The binder covered a mostly helical surface on a sigma-70 family RNA polymerase sigma factor from Clostridium botulinum, where hydrophobic side chains lay among acidic and amide-bearing ones. It was a nanobody of 117 residues, and both chains are numbered sequentially here, not by an antibody scheme. Nothing was measured in the lab: all structures and outcomes were computed predictions.

Target sequence: MNYKDIENLVIEAKRGDDEALLKLMVQFKPFIFKTANSFNIKNYDTFDLVQIGYIALINAVDKYKVGSNSFSSYVYTTIKNCMKCTARNNKKHKNILSINSTINECESL

Starting nanobody: QVQLVESGGGLVQAGGSLRLSCAASGIALSYYITAWYRQDPGKQRALVARISRKGGTTYDDSVKGRFTISRDNAKNTVHLQMNSLKPEDTAVYYCNARLGPGDFSYWGQGTQVTVSS

Structure prediction before any mutation:
Amino acid sequence: MNYKDIENLVIEAKRGDDEALLKLMVQFKPFIFKTANSFNIKNYDTFDLVQIGYIALINAVDKYKVGSNSFSSYVYTTIKNCMKCTARNNKKHKNILSINSTINECESL
Amino acid sequence: QVQLVESGGGLVQAGGSLRLSCAASGIALSYYITAWYRQDPGKQRALVARISRKGGTTYDDSVKGRFTISRDNAKNTVHLQMNSLKPEDTAVYYCNARLGPGDFSYWGQGTQVTVSS
Repeated sequence: MNYKDIENLVIEAKRGDDEALLKLMVQFKPFIFKTANSFNIKNYDTFDLVQIGYIALINAVDKYKVGSNSFSSYVYTTIKNCMKCTARNNKKHKNILSINSTINECESL
Repeated sequence: QVQLVESGGGLVQAGGSLRLSCAASGIALSYYITAWYRQDPGKQRALVARISRKGGTTYDDSVKGRFTISRDNAKNTVHLQMNSLKPEDTAVYYCNARLGPGDFSYWGQGTQVTVSS
């Protein structure tokens, strides 16, 4: 999928088009899985980390400014940073398993 | 741990109404596409109604105009208002929440709806 196709999907996903959002999730699924597998976070299995990655993508769609550098670069950074933040917060909080609470703590990125 | 808990099922006469509720814990439904499915004996689960992350709704043709799906993000619940019930609406109804691509979903344990003649 080229950069223009991705930008168009982001526009439609911002408007609430579920199909556009799912196409973006399919596009970035390989990166989300690769990134999730590169982290070993106590009490988080691969499924938990993949969900964190998808929520980070959803938040990236909402925050991305269409026409800036590229959505792919923005979302790659957002997903990596959210995983790193999750790892730091997990060491501090012990046995914290609320995926949405973790994302909220990291959204200040 | 993620839990979806359905309630509001039961026995009702044809033409009656029921309101199904699904309470979620461990996830925020605001991030999820949520849905109600039904299952008939010996069949696969079938979509009844779906509500998107942003509130767009989709209905099976057999329930359009009779059923209404809604979500309350503040209470973390999703509902199915079932009006003008028919005997053919008899099934087990399941709450579903889906985030990413593929078949990965959270499911409730189901609630029985029985519509008598």

In the starting model, the binder's CDR1 placed Ala28 against target Asn100, Tyr31 against target Ile55, Ile58 and Asn100, and Ile33 against target Asp18, while Tyr32 hydrogen-bonded to target Gln51. From CDR2, Arg53 and Lys54 formed salt bridges with target Asp62. In CDR3, Leu99 rested on target Gln51, Tyr54 and Ile55, Pro101 on target Met25 and Val26, and Phe104 and Tyr106 on target Phe47. Each round was made from, and compared with, the best design up to that point, called the parent sequence. All substitutions were in the binder.

Round 1 changed Ala28 to Ile, Tyr32 to Leu and Leu99 to Ile. On this prediction, the set would make binding weaker, and the starting design was retained. The variant could not be placed reliably, so its contacts were unknown. Leucine cannot supply the side-chain hydrogen bond that Tyr32 gave target Gln51, and the branched isoleucines may have fitted poorly, but the effects could not be separated.

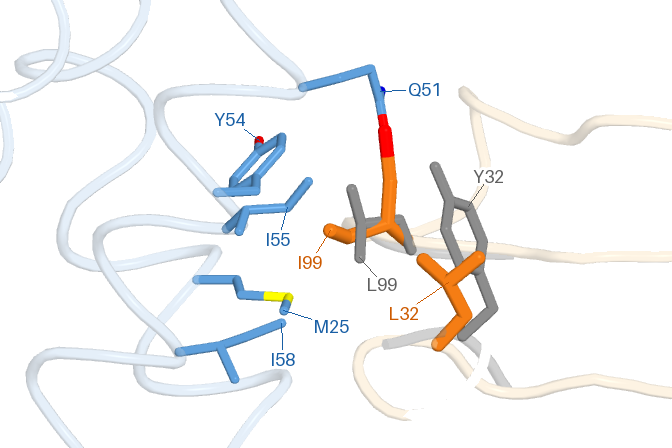
Leu99 to Ile and Tyr32 to Leu near target Gln51, Tyr54 and Ile55, with old side chains in gray, new ones in orange and target residues in blue. Here and below, any dashes link polar atoms that lie close in one sampled model; some don't hold up in repeat predictions, and the text doesn't count them.

Round 2 changed Ala28 to Ser, Ser52 to Gly and Tyr106 to Met. The computed binding verdict was favorable, and this became the parent sequence. Ser28 made a backbone hydrogen bond with target Asn100, and Gly52 only grazed target Asp18. Met106 gave up the tyrosine's packing on target Phe47 and Gln51 and its hydrogen bond to the latter. Elsewhere, binder Arg53 gained a hydrogen bond to the backbone of target Ala13, and binder Asp103 and Phe104 settled against target Tyr54 and Gln51 respectively, while binder Tyr31 left target Asn100. A small reseating of the loops may have outweighed the losses.

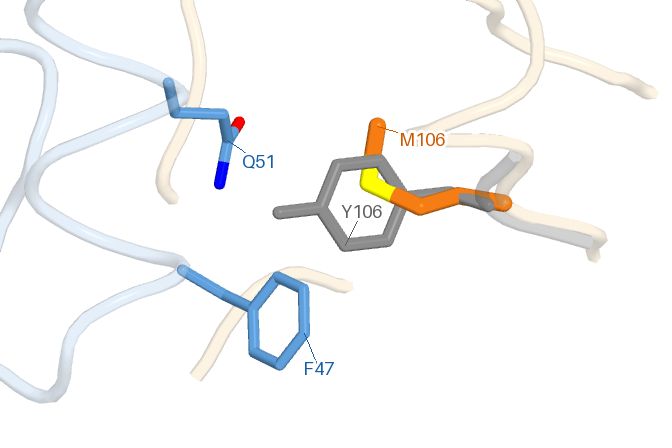
Tyr106 to Met beside target Phe47 and Gln51.

Round 3 changed Tyr31 to Phe, Gly52 to Ile and Phe104 to Tyr. As modelled, these appeared to compromise binding severely, and they were dropped. No dependable arrangement of the complex emerged. Phe31 lacked the hydroxyl of a tyrosine that had hydrogen-bonded to target Asn59 and Glu107. Ile52 added bulk beside target Asp18, and Tyr104 added a polar group to a ring that had lain against target Phe47, Val50, Gln51 and Tyr54. Any of these could have contributed.

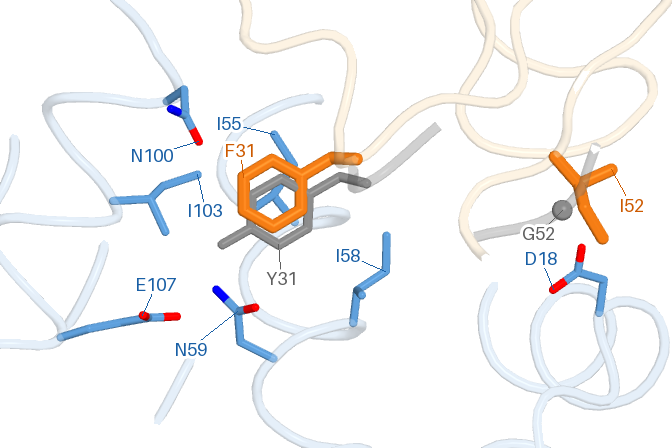
Tyr31 to Phe and Gly52 to Ile, with target Asp18, Ile55, Ile58, Asn59 and Glu107.

Round 4 changed Ile33 to Val, Gly100 to Arg and Pro101 to Ile. In terms of predicted binding, this was a large step backward from the parent sequence, which stayed. The variant's position on the target was uncertain. Previously, Ile33 had touched target Asp18, Gly100 had skimmed target Leu22, Met25 and Tyr54, and Pro101 had sat on target Val26 and Tyr54. Replacing both glycine and proline may have reshaped CDR3 while bringing a charge to a hydrophobic patch.

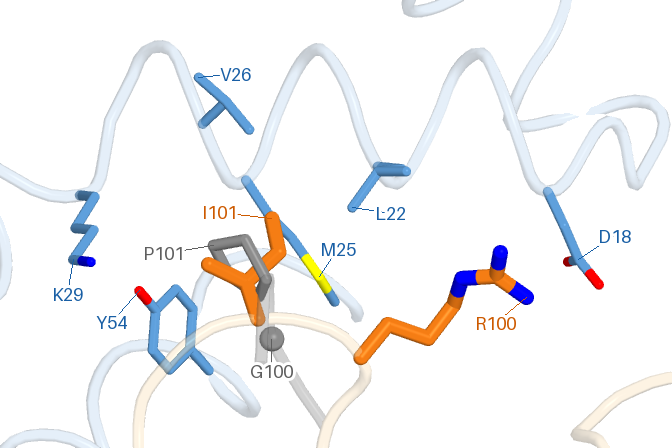
Pro101 to Ile and Gly100 to Arg near target Leu22, Met25, Val26 and Tyr54.

Round 5 changed Gly52 to Ser, Lys54 to Arg and Asp103 to Ser. In silico, the combination was expected to lower affinity, and it was not kept. Ser52 hydrogen-bonded to target Asp18, but Arg54 lost the lysine's salt bridge to target Asp62 despite carrying the same charge. Ser103 lost the aspartate's salt bridge to target Lys29 and its contacts with target Phe33 and Tyr54. The binder's hydrogen bonds from Ser28 to target Asn100 and from Arg53 to target Ala13 also disappeared, so the new bond seemed a poor exchange.

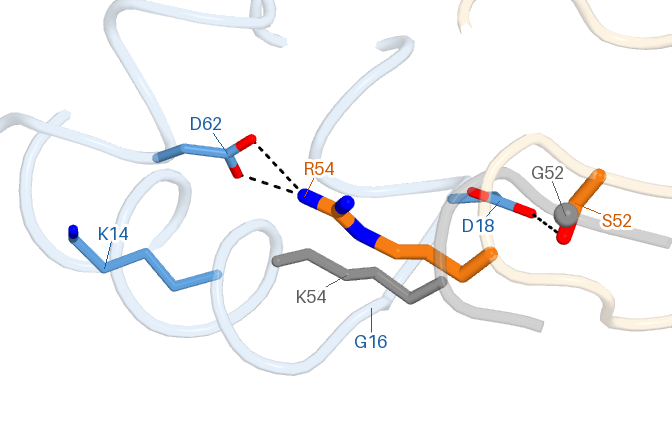
Lys54 to Arg and Gly52 to Ser, with target Lys14, Gly16, Asp18 and Asp62.

Round 6 changed Gly26 to Gln and Ile27 to His. The modelled interface was plausibly about as stable as before, so the parent sequence stood. Gln26 lost the glycine's faint contact with target Ser98, Ile99 and Asn100. Position 27 traded a backbone hydrogen bond with target Asn100 for a hydrogen bond to target Gln51, perhaps an even swap.

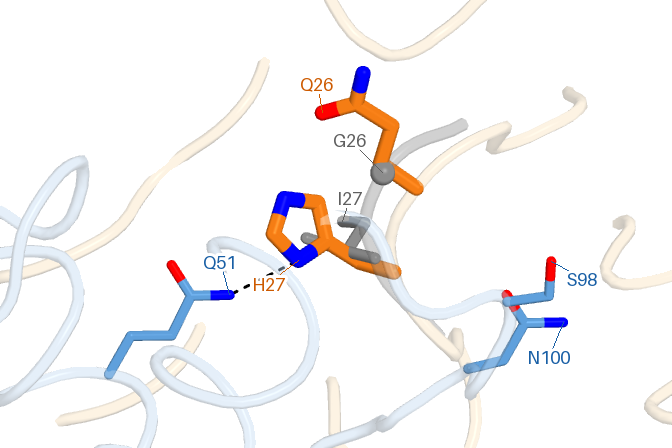
Ile27 to His and Gly26 to Gln near target Gln51, Ser98 and Asn100.

Round 7 changed Ser28 to Ala and Gly100 to Lys. On this prediction, the pair would make binding much weaker, and it was discarded. There was no trustworthy structure from which to read contacts. Alanine had been accommodated in the starting design, so suspicion fell more on the lysine, a long charged side chain where glycine had lain close to target Leu22, Met25 and Tyr54.

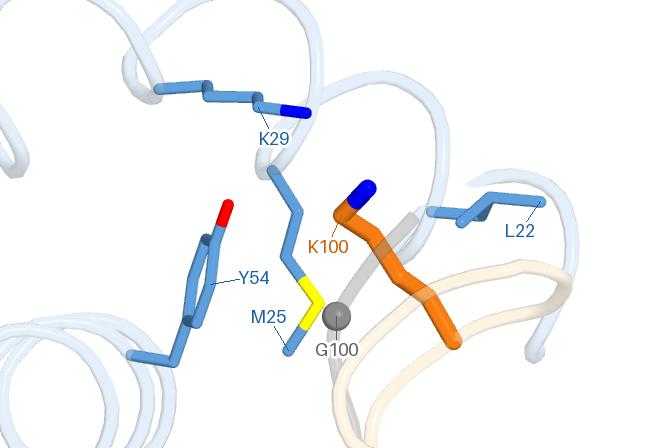
Gly100 to Lys, with the variant laid onto the parent sequence's pose, near target Leu22, Met25, Lys29 and Tyr54.

Round 8 changed Arg53 to Phe and Pro101 to Glu. The predicted binding verdict was unfavorable, and neither was kept. Phe53 spread over target Asp18, Leu21, Leu22, Met25 and Ile58 but forfeited the arginine's bonds to target Asp62 and Ala13. Glu101 stayed on target Val26 and paired with target Lys29, while leaving target Tyr54. Binder Ile33 and Leu99 also lost packing. The new contacts apparently did not repay those removed.

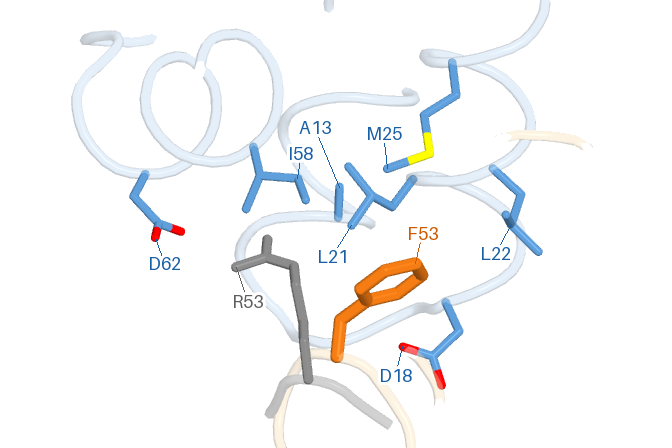
Arg53 to Phe among target Ala13, Asp18, Leu21, Leu22, Met25, Ile58 and Asp62.

Round 9 changed Arg98 to Glu and Ser105 to Thr. In the computation, these appeared to boost binding, and the variant became the parent sequence. Neither position held a consistent contact with the target before or after, so contacts did not explain the gain. An effect on CDR3 shape or overall charge was possible.

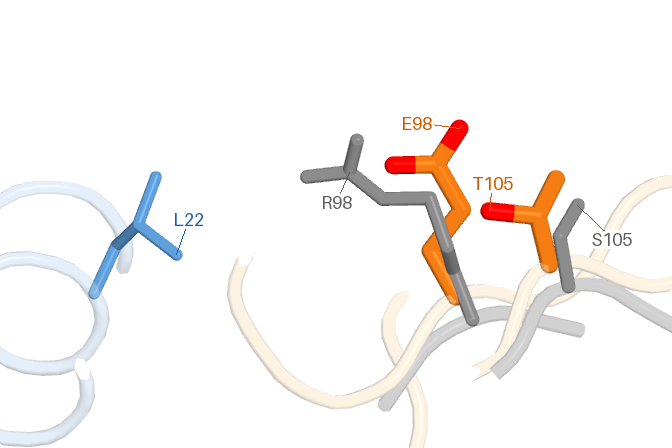
Arg98 to Glu and Ser105 to Thr, with target Leu22.

Round 10 changed Ser28 to Arg and Gly52 to Arg. For predicted binding, this was a major step backward, and the parent sequence remained. Both arginines found acidic partners, Arg28 with target Glu107 and Arg52 with target Asp18, where the small residues had made only glancing contact with the target. However, binder Arg53 lost its bonds to target Ala13 and Asp62, and binder Pro101 came off target Val26. Making room for new salt bridges may have displaced established contacts.

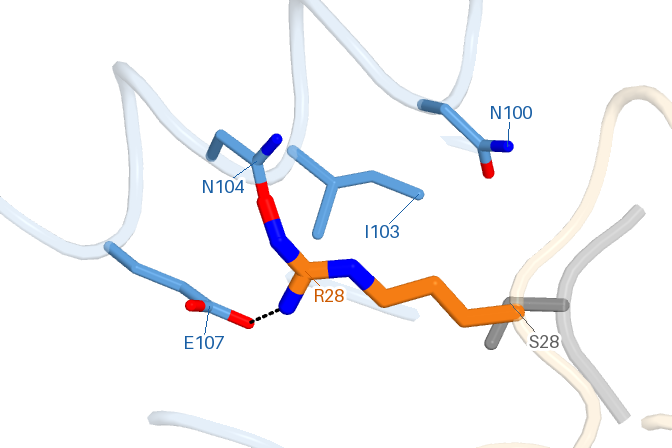
Ser28 to Arg beside target Asn100, Ile103, Asn104 and Glu107.

Round 11 changed Pro101 to Met and Met106 to Tyr. In silico, the pair was expected to raise affinity, and it was carried forward in the parent sequence. Met101 kept the proline's contacts with target Leu22, Val26 and Tyr54 and added target Met25, as suits a flexible nonpolar chain on a hydrophobic patch. The restored Tyr106 hydrogen-bonded to target Gln51, whereas the methionine had no lasting partner. Either substitution could have supplied the gain, which came despite binder Asp103 leaving target Phe33.

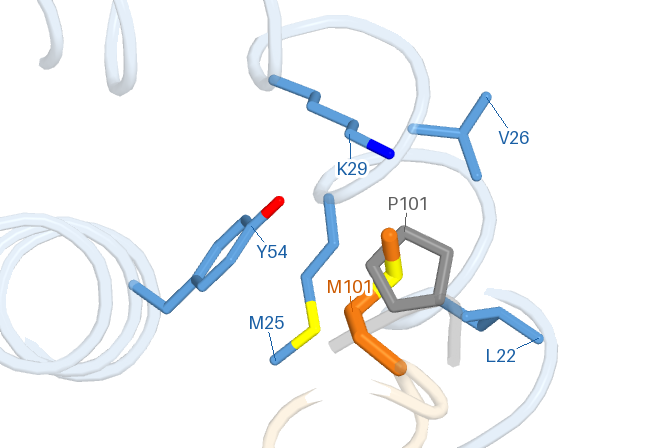
Pro101 to Met with target Leu22, Met25, Val26, Lys29 and Tyr54.

Round 12 changed Gly26 to Asp and Tyr32 to Arg. The predicted interface was plausibly far less stable, and both were dropped. Position 26 shifted its light contact from around target Ile99 to target Lys94 and Asn95, and Arg32 still hydrogen-bonded to target Gln51. These contacts explained little of so large a decline, though the tyrosine ring or the glycine's flexibility may have supported CDR1.

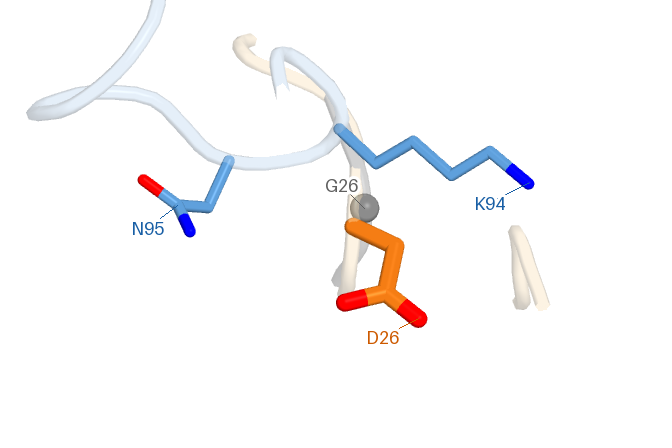
Gly26 to Asp near target Lys94 and Asn95, with the old binder laid onto the new pose.

Round 13 changed Gly52 to Arg, Phe104 to Asp and Tyr106 to His. On this prediction, binding would be much weaker, so the parent sequence was unchanged. Arg52 again paired with target Asp18, and His106 preserved the hydrogen bond to target Gln51. Asp104 merely brushed that glutamine, whereas the phenylalanine had covered it along with target Phe47, Val50 and Tyr54. Losing this aromatic packing was a likely cost, possibly compounded by bulk at position 52.

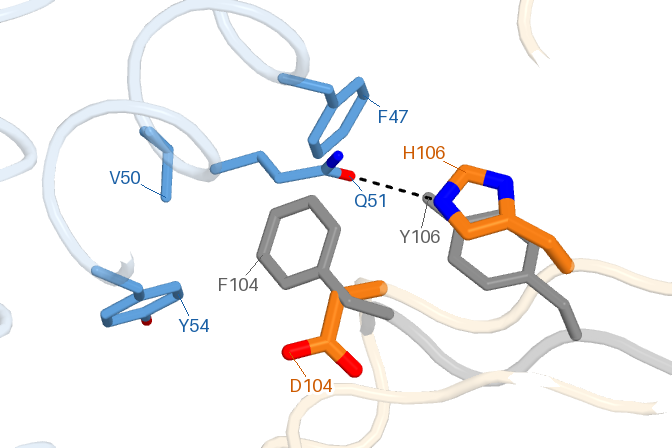
Phe104 to Asp and Tyr106 to His against target Phe47, Val50, Gln51 and Tyr54.

Round 14 changed Tyr31 to Ile and Met101 to Tyr. The computed binding verdict was strongly unfavorable, and the variant was set aside. Ile31 still met target Ile55 but lost target Ile58 and Asn59, including the hydrogen bond. Tyr101 retained only target Leu22 from the methionine's patch, and binder Leu99 slipped off target Tyr54. Isoleucine seemed too short for its site, and tyrosine perhaps too rigid for the other.

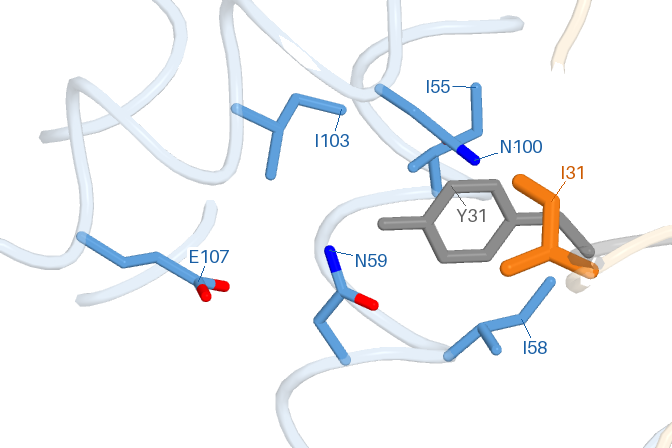
Tyr31 to Ile near target Ile55, Ile58 and Asn59.

Round 15 changed Ile27 to Leu, Tyr31 to Ala and Gly52 to Asp. As modelled, these appeared to compromise binding badly, and none was kept. Position 27 remained marginal, while Ala31 held only target Ile55 of the tyrosine's partners. Asp52 put a negative charge next to target Asp18, which probably repelled it. Binder Ile33 lost its contact with that target aspartate, and binder Leu99 again left target Tyr54.

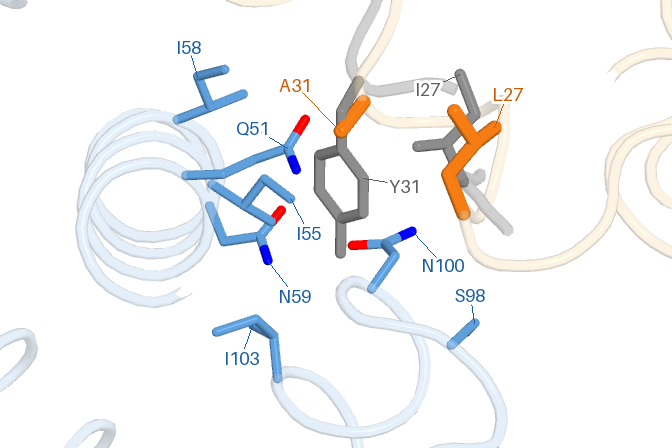
Tyr31 to Ala and Ile27 to Leu, with target Gln51, Ile55, Ile58, Asn59 and Ser98.

Round 16 changed Ser28 to Ala, Gly100 to Lys and Thr105 to Asp. In terms of computed binding, this was a step backward from the parent sequence, which was retained. Ala28 stayed against target Asn100 and added a backbone hydrogen bond, and position 105 still had no regular partner. Lys100 bridged to target Glu19 and pressed on target Leu22, which glycine had only skimmed. Apart from binder Leu99 losing target Tyr54, the contacts did not explain the decline; the loop may have needed glycine's backbone freedom.

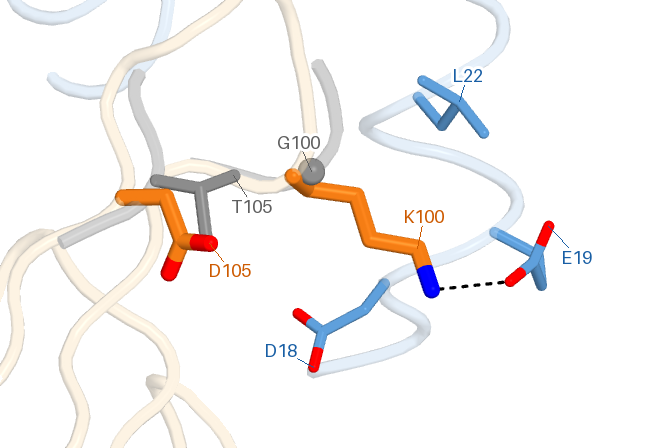
Gly100 to Lys and Thr105 to Asp, with target Asp18, Glu19 and Leu22.

Round 17 changed Ile27 to Arg, Tyr32 to Met and Gly52 to His. In silico, these were expected to lower affinity sharply, and they were discarded. Met32 lost the hydrogen bond to target Gln51, although Arg27 formed one and also leaned on target Ile99. His52 packed and hydrogen-bonded with target Asp18. As in earlier rounds, closer contact from position 52 accompanied a poorer prediction, suggesting that there was little room for a side chain.

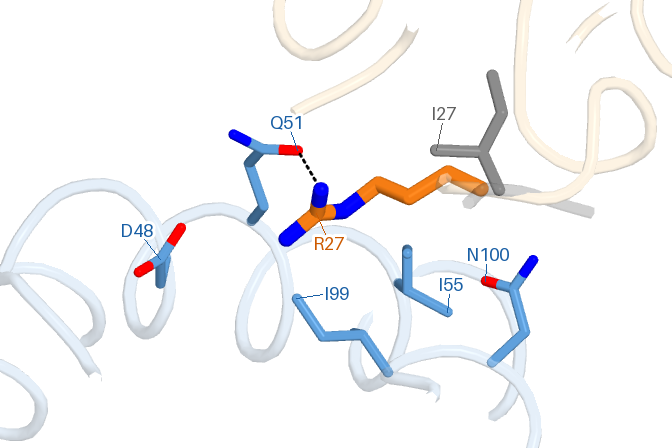
Ile27 to Arg near target Asp48, Gln51, Ile55, Ile99 and Asn100.

Round 18 changed Gly26 to Trp, Tyr31 to Val and Gly100 to Ile. The modelled interface was plausibly much less stable, and the parent sequence stood. Where the glycines had scarcely reached the target, Trp26 lay on target Ile96 and Leu97 and Ile100 on target Leu21, Leu22 and Met25. Val31, however, hardly met the tyrosine's former partners. Binder Leu99 moved from target Tyr54 to Ile55, and binder Met101 lost target Val26. Extra hydrophobic contact apparently could not offset these disruptions.

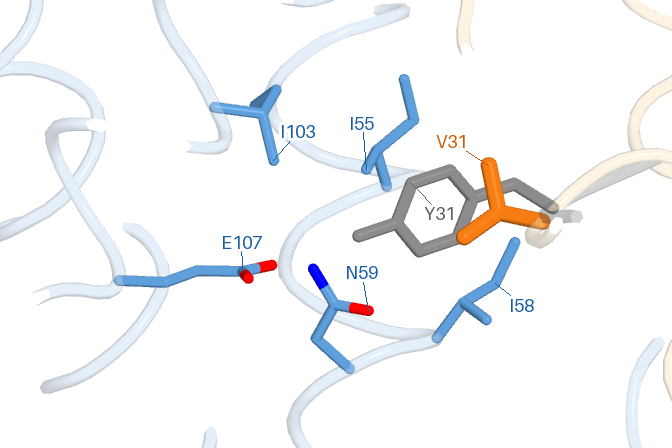
Tyr31 to Val with target Ile55, Ile58, Asn59, Ile103 and Glu107.

Round 19 changed Arg53 to Lys and Asp103 to Val. On this prediction, the pair would make binding far weaker, and it was not adopted. Lys53 remained against target Leu21 and Ile58 but lost the salt bridge and backbone hydrogen bond that arginine by then made with target Asp18. Arginine's broader charged group may have been needed there. Position 103 had no stable contact with either residue, although valine could have altered the loop.

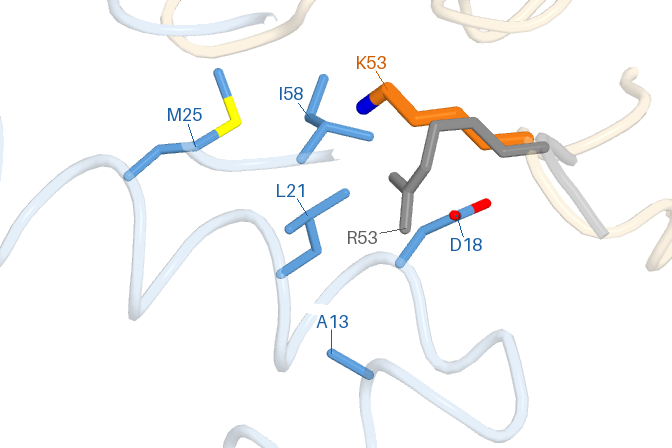
Arg53 to Lys among target Ala13, Asp18, Leu21, Met25 and Ile58.

The best design overall came from round 11, with a confidently modelled interface and far better predicted binding than the start. It carried Ala28 to Ser, Ser52 to Gly, Arg98 to Glu, Pro101 to Met and Ser105 to Thr, with position 106 back at its original tyrosine.

Final sequence: QVQLVESGGGLVQAGGSLRLSCAASGISLSYYITAWYRQDPGKQRALVARIGRKGGTTYDDSVKGRFTISRDNAKNTVHLQMNSLKPEDTAVYYCNAELGMGDFTYWGQGTQVTVSS

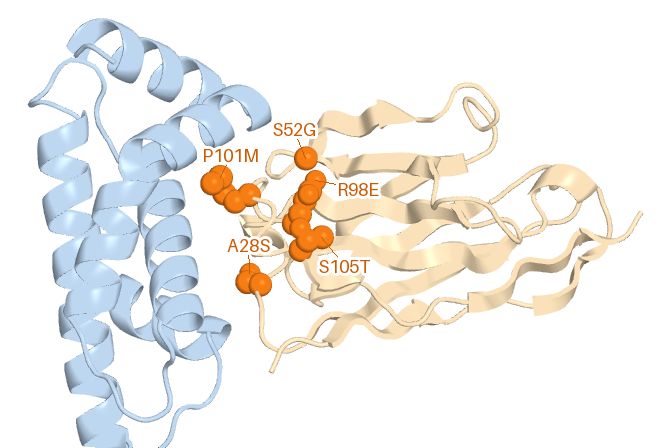
The whole final complex, with the target in pale blue, the binder in pale orange and side chains that differ from the start as orange spheres.

Because substitutions always came in groups, the preferences at individual positions were inferred. The predictions favored a binder with nonpolar side chains across the target's helices: Phe104 on target Phe47, Val50, Gln51 and Tyr54, Leu99 on target Tyr54, and a flexible Met101 on target Leu22, Met25, Val26 and Tyr54. They favored tyrosine at binder position 31, covering target Ile55 and Ile58 while hydrogen-bonding to target Asn59, and tyrosines at 32 and, less clearly, 106 to engage target Gln51. At the acidic end, they favored binder Arg53 and Lys54 opposite target Asp18 and Asp62. A small Ser28 beside target Asn100 also belonged to the best binder, as did Glu98 and Thr105 for reasons the contacts left open.

The predictions argued against adding side chains at binder Gly52 or Gly100, replacing Tyr31 or Tyr32, putting a charge in place of Phe104, or treating arginine and lysine as interchangeable in CDR2. New salt bridges and hydrophobic contacts repeatedly appeared in designs that fared worse, often where existing contacts had been lost.